# Fitting a small helical binder to a NUDIX hydrolase

A phenylalanine on a strand of our target, a NUDIX hydrolase from Actinomycetes, lay where two helices of a 74-residue minibinder came to rest. Around it spread a largely hydrophobic surface, bordered by loops.

Here is the target: MWERSSGRVRGDVPPISRRHRPGDREPSDLASNFAGAAHFTDQDGNPLVLRSAQKAEAWQLPGGNVDHGDSTPFAAAVRECREETGIVYTGAPSLLLTHFLGPDAGWPCAKVGFVFDGGVLTAGDLDRIVLDPAEHSGWLVQPLHEWRTTMSSRLYARVAALAEARSTSRAALLTEPGVPM

And here is the starting binder: MEEDLKQMKEHLKESPKEGAKFFLKSLKEVYEASPDETFEKLIEAAIEVFKDSEIDEEAEKLIEEIEELIKENR

Predicted complex (target, then binder):
Amino acid sequence: MWERSSGRVRGDVPPISRRHRPGDREPSDLASNFAGAAHFTDQDGNPLVLRSAQKAEAWQLPGGNVDHGDSTPFAAAVRECREETGIVYTGAPSLLLTHFLGPDAGWPCAKVGFVFDGGVLTAGDLDRIVLDPAEHSGWLVQPLHEWRTTMSSRLYARVAALAEARSTSRAALLTEPGVPM
Amino acid sequence: MEEDLKQMKEHLKESPKEGAKFFLKSLKEVYEASPDETFEKLIEAAIEVFKDSEIDEEAEKLIEEIEELIKENR
Repeated sequence: MWERSSGRVRGDVPPISRRHRPGDREPSDLASNFAGAAHFTDQDGNPLVLRSAQKAEAWQLPGGNVDHGDSTPFAAAVRECREETGIVYTGAPSLLLTHFLGPDAGWPCAKVGFVFDGGVLTAGDLDRIVLDPAEHSGWLVQPLHEWRTTMSSRLYARVAALAEARSTSRAALLTEPGVPM
Repeated sequence: MEEDLKQMKEHLKESPKEGAKFFLKSLKEVYEASPDETFEKLIEAAIEVFKDSEIDEEAEKLIEEIEELIKENR
């Protein structure tokens, strides 16, 4: 039974989004510019990706923004994966991808994502996935070539790099352009 | 790879410096668990940017620790 927990960073720290304002270019906490995520596959190497409940037809890796309670992006990846899927990762960090998204009109700083190897999920592991329906409406595991036409080109580039990094045991680096103003 | 490292350095130069310690702690934790030659290049490029900016004593110490870790893994 999933531990009932409102395990968010509580209390006296403002939400990250509340510190951003138009024209305010000096956020006091760089943590708001980081994300941690995980690459999971089935036993055939097919990536697990989640469908957003909030943004129609958007797909997302398990993971999310670092919050003030996370000591590192890996800690954020572990916390977010548990919250979003119920999957508990207990191993050491194993980095597959670092990606940089350049500044854009909505956020004046680069955003940095770290994607860690979450490993291989059995059919039983997949059957035990429990989603938060406010955040995700479903999940899918399918071959990489099917993902190429299912998800955005940006996410596909990330997932292809993740597959390559795992197969070669070499972390990848991607830089991605920001959205033009 | 070299173009990606160049672009990463430009992004880091444009980012707030207050979180340098958080970034360096993250790099150190990951490298300790999974040393990797490609990741070393990323780390070295990031350190180059941070050494050129205003960082505090803790960040300078983290840079030294990371540089020693890389030396030990060669």

That phenylalanine was the target's F100. The binder's first helix ran over it and past the target's L173 and T175, the second covered F34, F114 and F116, and the third reached L95 and L173. All the structures and outcomes here were computed, and none was measured. Each variant was built on the best design so far, the incumbent, and compared with it.

## 1. D36R

Variant D36R behaved in the prediction as a compromised binder, so the start remained the incumbent. From a binder loop, the aspartate had rested against the target's R170 and hydrogen-bonded to the backbone of A171. The arginine variant could not be placed reliably, though repulsion between two positive side chains is a reasonable inference.

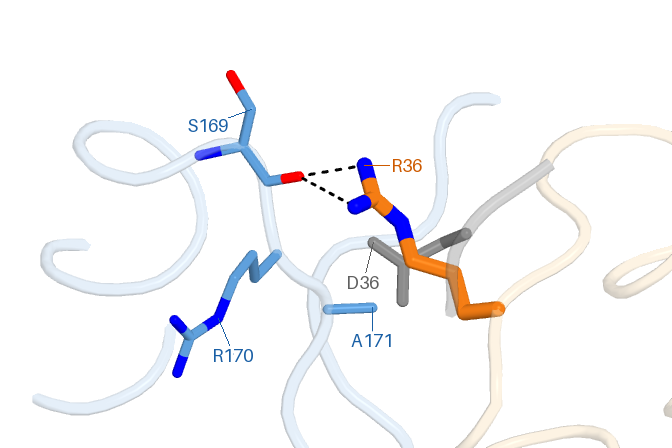
D36R beside the target's S169, R170 and A171, with the old side chain gray, the new one orange and target residues blue. Only one of the repeated predictions is pictured each time, with dashes for its possible hydrogen bonds; the text goes by what most predictions agree on, which may be fewer bonds.

## 2. S15F and L42I

When S15F and L42I were introduced, the modelled complex was far tighter, and this variant became the incumbent. The loop serine had only grazed the target's A110, whereas phenylalanine lay against F34 and V112. In helix 3, isoleucine kept the target's L173 but gave up T98. Burying the new ring seems the likelier cause, although neither substitution was tested alone.

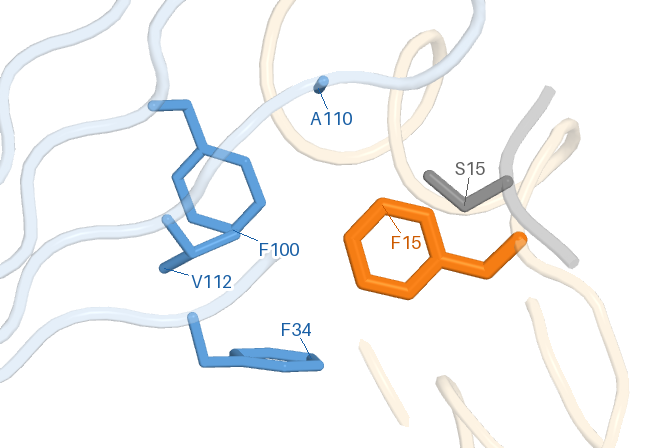
S15F among the target's F34, F100, A110 and V112.

## 3. M8F and F23I

Assessed for binding, the variant with M8F and F23I was predicted to hold far less strongly than the incumbent. In helix 2, the binder's F23 had spanned three target rings, F34, F100 and F114; isoleucine reached only F34. In helix 1, F8 kept the target's F100 but lost L173. Thinner hydrophobic packing at either position could explain the result.

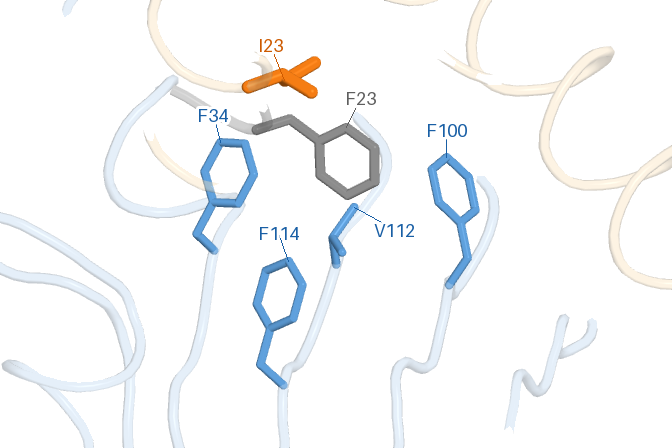
F23I facing the target's F34, F100, V112 and F114.

## 4. M1L and E18V

For M1L with E18V, predicted binding was lower, and the pair was dropped. At the binder's tip, leucine touched the target's L173 just as methionine had. In helix 2, valine traded glutamate's contact with the target's P27 for one with L30. These modest shifts do not explain the decline.

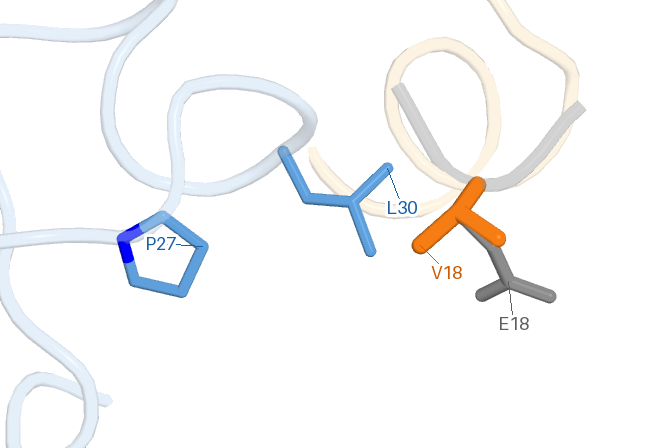
E18V near the target's P27 and L30.

## 5. Q7D and F23L

The computed verdict on Q7D with F23L was a loss of binding. In helix 1, aspartate preserved glutamine's hydrogen bond to the target's T175. Leucine at position 23 held the target's F34 and F114 but fell short of F100. Again we might suspect the missing ring, though the new charge at position 7 could also have contributed.

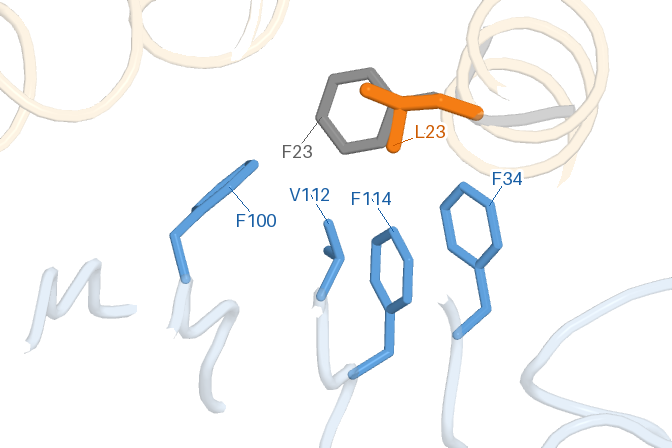
F23L with the target's F34, F100, V112 and F114.

## 6. V30W

Variant V30W was modelled as a severely compromised binder. Valine, in helix 2, had sat against the target's L95 and F116, and tryptophan added F114. Meanwhile, the binder's H11 lost a hydrogen bond to the backbone of the target's E176. Why would extra packing hurt? Perhaps the double ring was too bulky for the helix to settle.

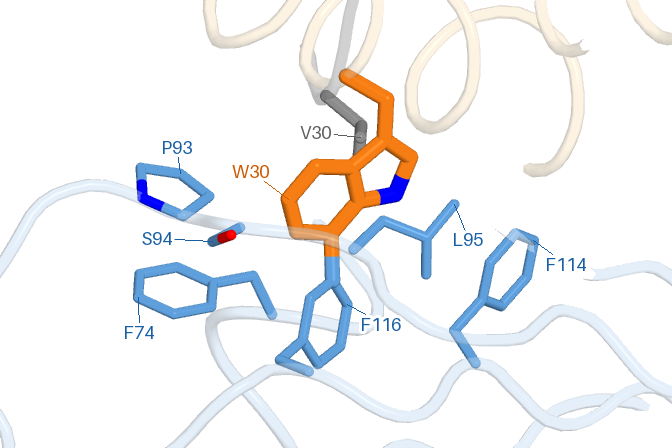
V30W amid target residues including L95, F114 and F116.

## 7. D4F

With D4F in place, the complex was predicted to be far weaker. This helix 1 aspartate had leaned on the target's L173 and hydrogen-bonded to both the backbone and side chain of T175. A phenyl ring cannot make those bonds, which may have mattered, but there was no dependable structure to inspect.

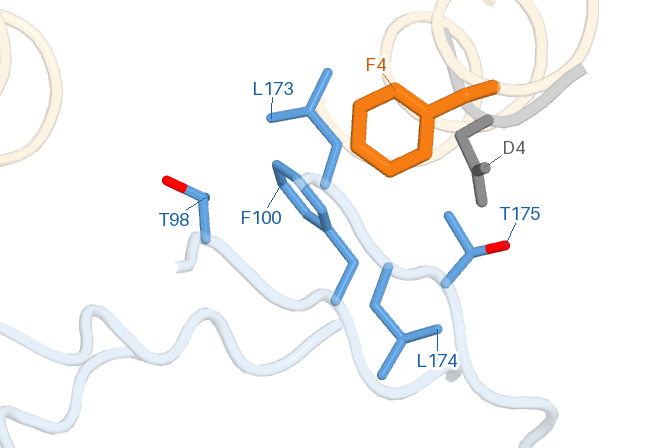
D4F near the target's F100, L173, L174 and T175.

## 8. M8Y and G19Y

The variant carrying M8Y and G19Y was computed to bind much less strongly than the incumbent. Y8 retained the target's F100 and L173. In helix 2, glycine had scarcely brushed the target's L30 and F34, while tyrosine hydrogen-bonded to N33 and the backbone from P27 through L30. These added contacts do not account for the loss; accommodating either large ring may have been costly.

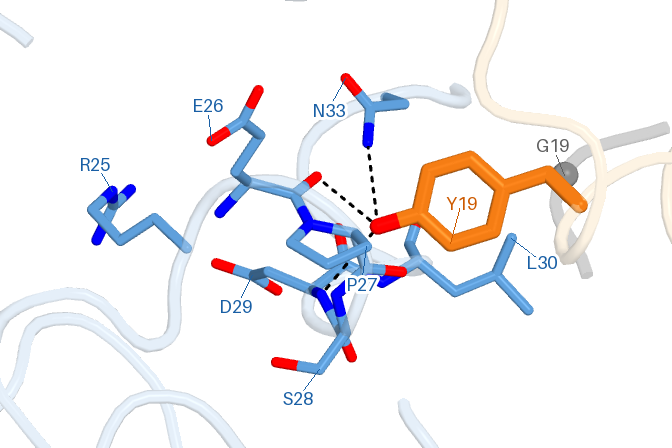
G19Y alongside the target's R25 through L30 and N33.

## 9. V30I

For V30I, predicted binding was higher, and we had a new incumbent. Isoleucine kept the target's L95 and F116 and reached F114, while the binder's H11 lost its bond to the target's E176. Notice that tryptophan had made those same changes. The difference was probably fit, with one extra carbon filling a space that a double ring overfilled.

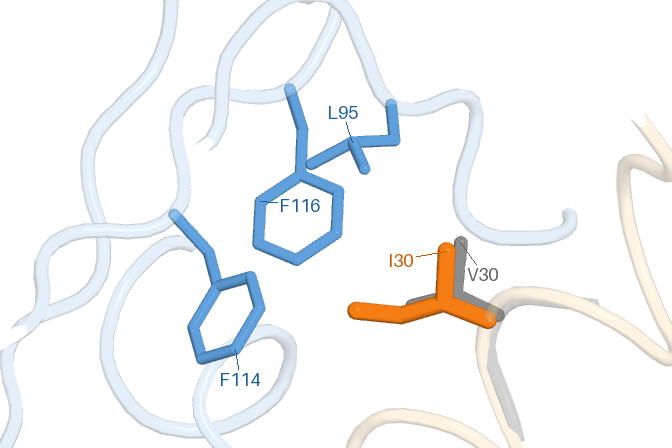
V30I against the target's L95, F114 and F116.

## 10. E37D

The binding prediction for E37D was essentially no change, so the incumbent stayed. Glutamate, in helix 3, had only skimmed the target's R170, and the shorter aspartate made no lasting target contact. There was apparently little here to lose.

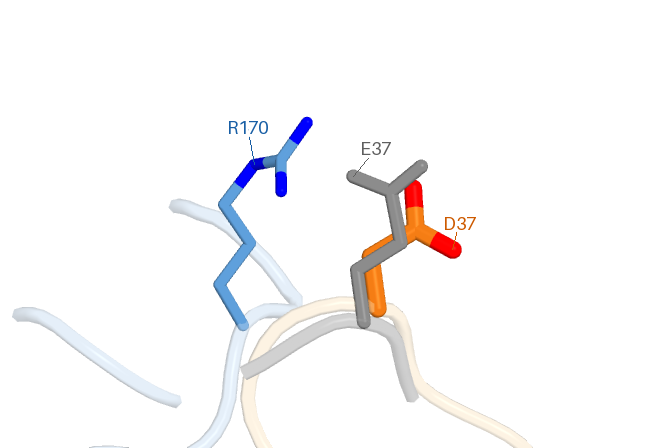
E37D near the target's R170.

## 11. D4E

Variant D4E behaved in the model much like the incumbent, and was not carried forward. Glutamate still touched the target's L173 but lost both hydrogen bonds to T175, while the binder's H11 regained its bond to the target's E176. That bond may have compensated, or keeping the negative charge may have mattered more than the exact geometry.

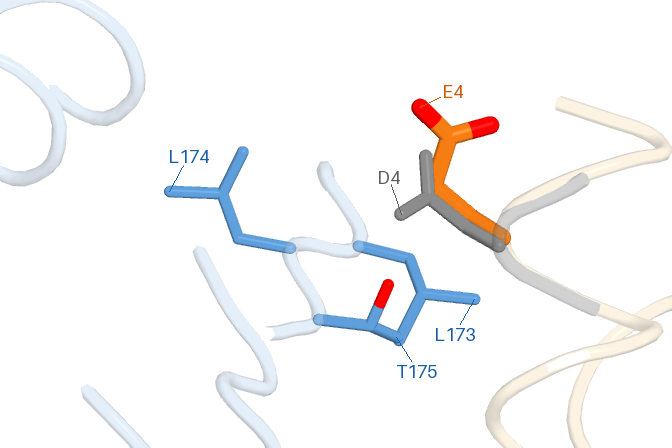
D4E beside the target's L173, L174 and T175.

## 12. E37I

When E37I was introduced, the predicted complex was about as tight as before, and glutamate was retained. Isoleucine lost the faint contact with the target's R170 and found no steady partner. Since neither shortening the acid nor removing it mattered much, this position probably lay outside the working interface.

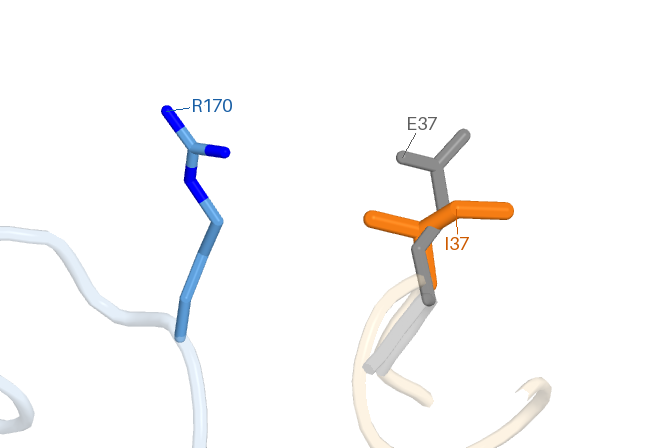
E37I with the target's R170.

## 13. I30W and I42Y

The variant combining I30W and I42Y was predicted to bind far less strongly than the incumbent. The binder's I30 had nestled among the target's L95, F114 and F116, and its I42 against the target's L173. No reliable arrangement emerged with the two aromatics. Crowding would agree with the earlier tryptophan result, but the tyrosine's share is unknown.

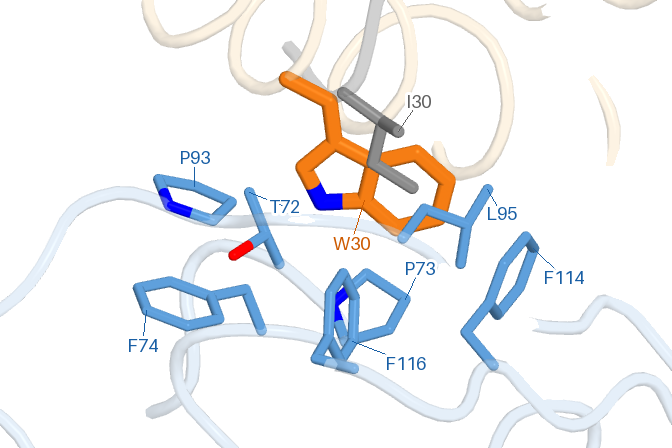
I30W among target residues including F74, L95, F114 and F116.

## 14. G19L and F23V

For G19L with F23V, computed binding was lower. Leucine touched the target's N33, where glycine had only grazed F34. Valine kept the target's F34 but lost F100 and F114. Once more a smaller residue at position 23 accompanied a loss, suggesting that this aromatic cluster favored a ring, though a second substitution was present each time.

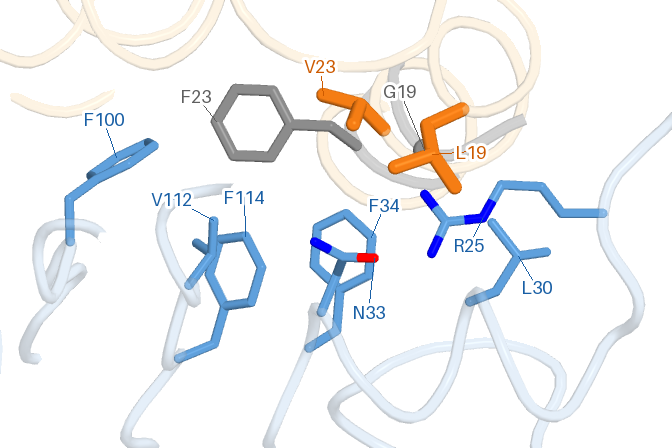
F23V and G19L with target residues including N33, F34, F100 and F114.

## 15. D4T

The predicted binding call for D4T was a loss. Threonine lay against the target's L173 and L174 but made neither of aspartate's hydrogen bonds to T175. Glutamate had shed those bonds without penalty, so the difference may lie in threonine's lack of charge, or in the absence of a compensating bond elsewhere.

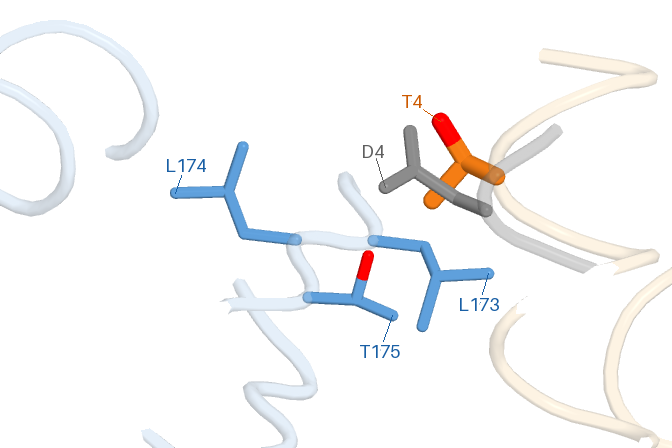
D4T next to the target's L173, L174 and T175.

## 16. H11Y and A33S

The variant with H11Y and A33S behaved as an improved binder in the prediction, and became the incumbent. In helix 1, histidine had touched the target's F100 and A110. Tyrosine kept both, extended to G102 and P103, and hydrogen-bonded to the backbone of E176. In helix 2, serine simply preserved alanine's contact with the target's P93. The longer ring plausibly helped, but the gain belongs to the pair.

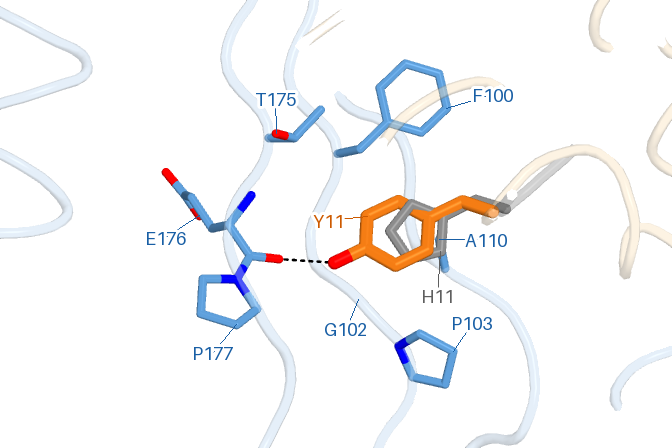
H11Y amid the target's F100, G102, P103, A110 and E176.

## 17. L12K and F39R

When L12K and F39R went in, the modelled complex was far weaker, and the incumbent stood. In helix 1, lysine gave up leucine's contact with the target's F100. In helix 3, phenylalanine's packing against the target's L95 gave way to a hydrogen bond from arginine to that residue's backbone. Charged groups are costly to remove from water, and one bond probably could not repay the lost hydrophobic contacts.

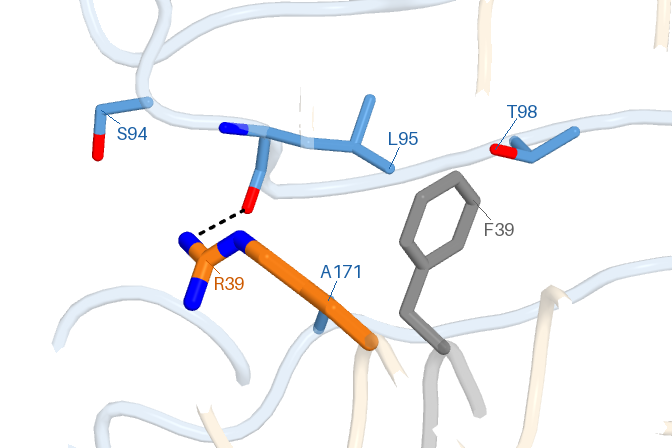
F39R near the target's S94, L95, T98 and A171.

## What this target wants from a binder

The best design carried H11Y, S15F, V30I, A33S and L42I, and was predicted to bind far better than the start.

Here is its sequence: MEEDLKQMKEYLKEFPKEGAKFFLKSLKEIYESSPDETFEKIIEAAIEVFKDSEIDEEAEKLIEEIEELIKENR

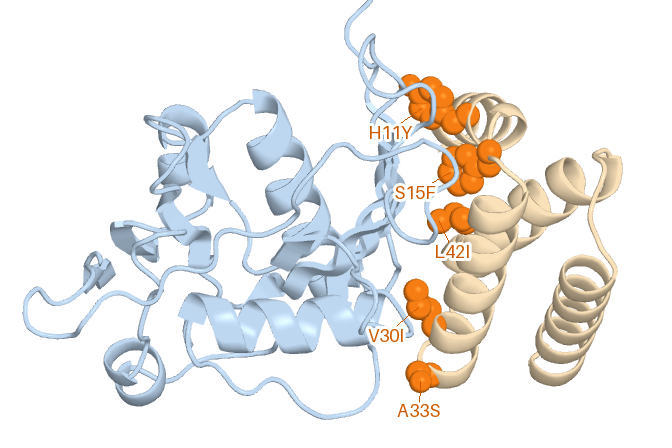
The whole final complex, with the target pale blue, the binder pale orange and side chains that differ from the start as orange spheres.

So what did the predictions favor? At the center, they favored aromatic binder residues: F23 against the target's F34, F100 and F114, F15 against its V112, and Y11 reaching from its F100 to the backbone of E176. The binder's hydrophobic M8, L12, F39 and I42 covered the target's F100, L95 and L173. All those preferences came from paired substitutions, so individual credit remains uncertain.

Single substitutions spoke more clearly, favoring isoleucine at binder position 30, an acid at 4, and aspartate over arginine at 36. Position 37 tolerated both replacements.

The predictions argued against tryptophan at 30 and phenylalanine at 4 and, less directly, against shrinking F23, adding bulk at 8 or 19, or placing positive charges at 12 and 39. On this surface, side chains of suitable size and chemistry appeared to matter more than added contacts.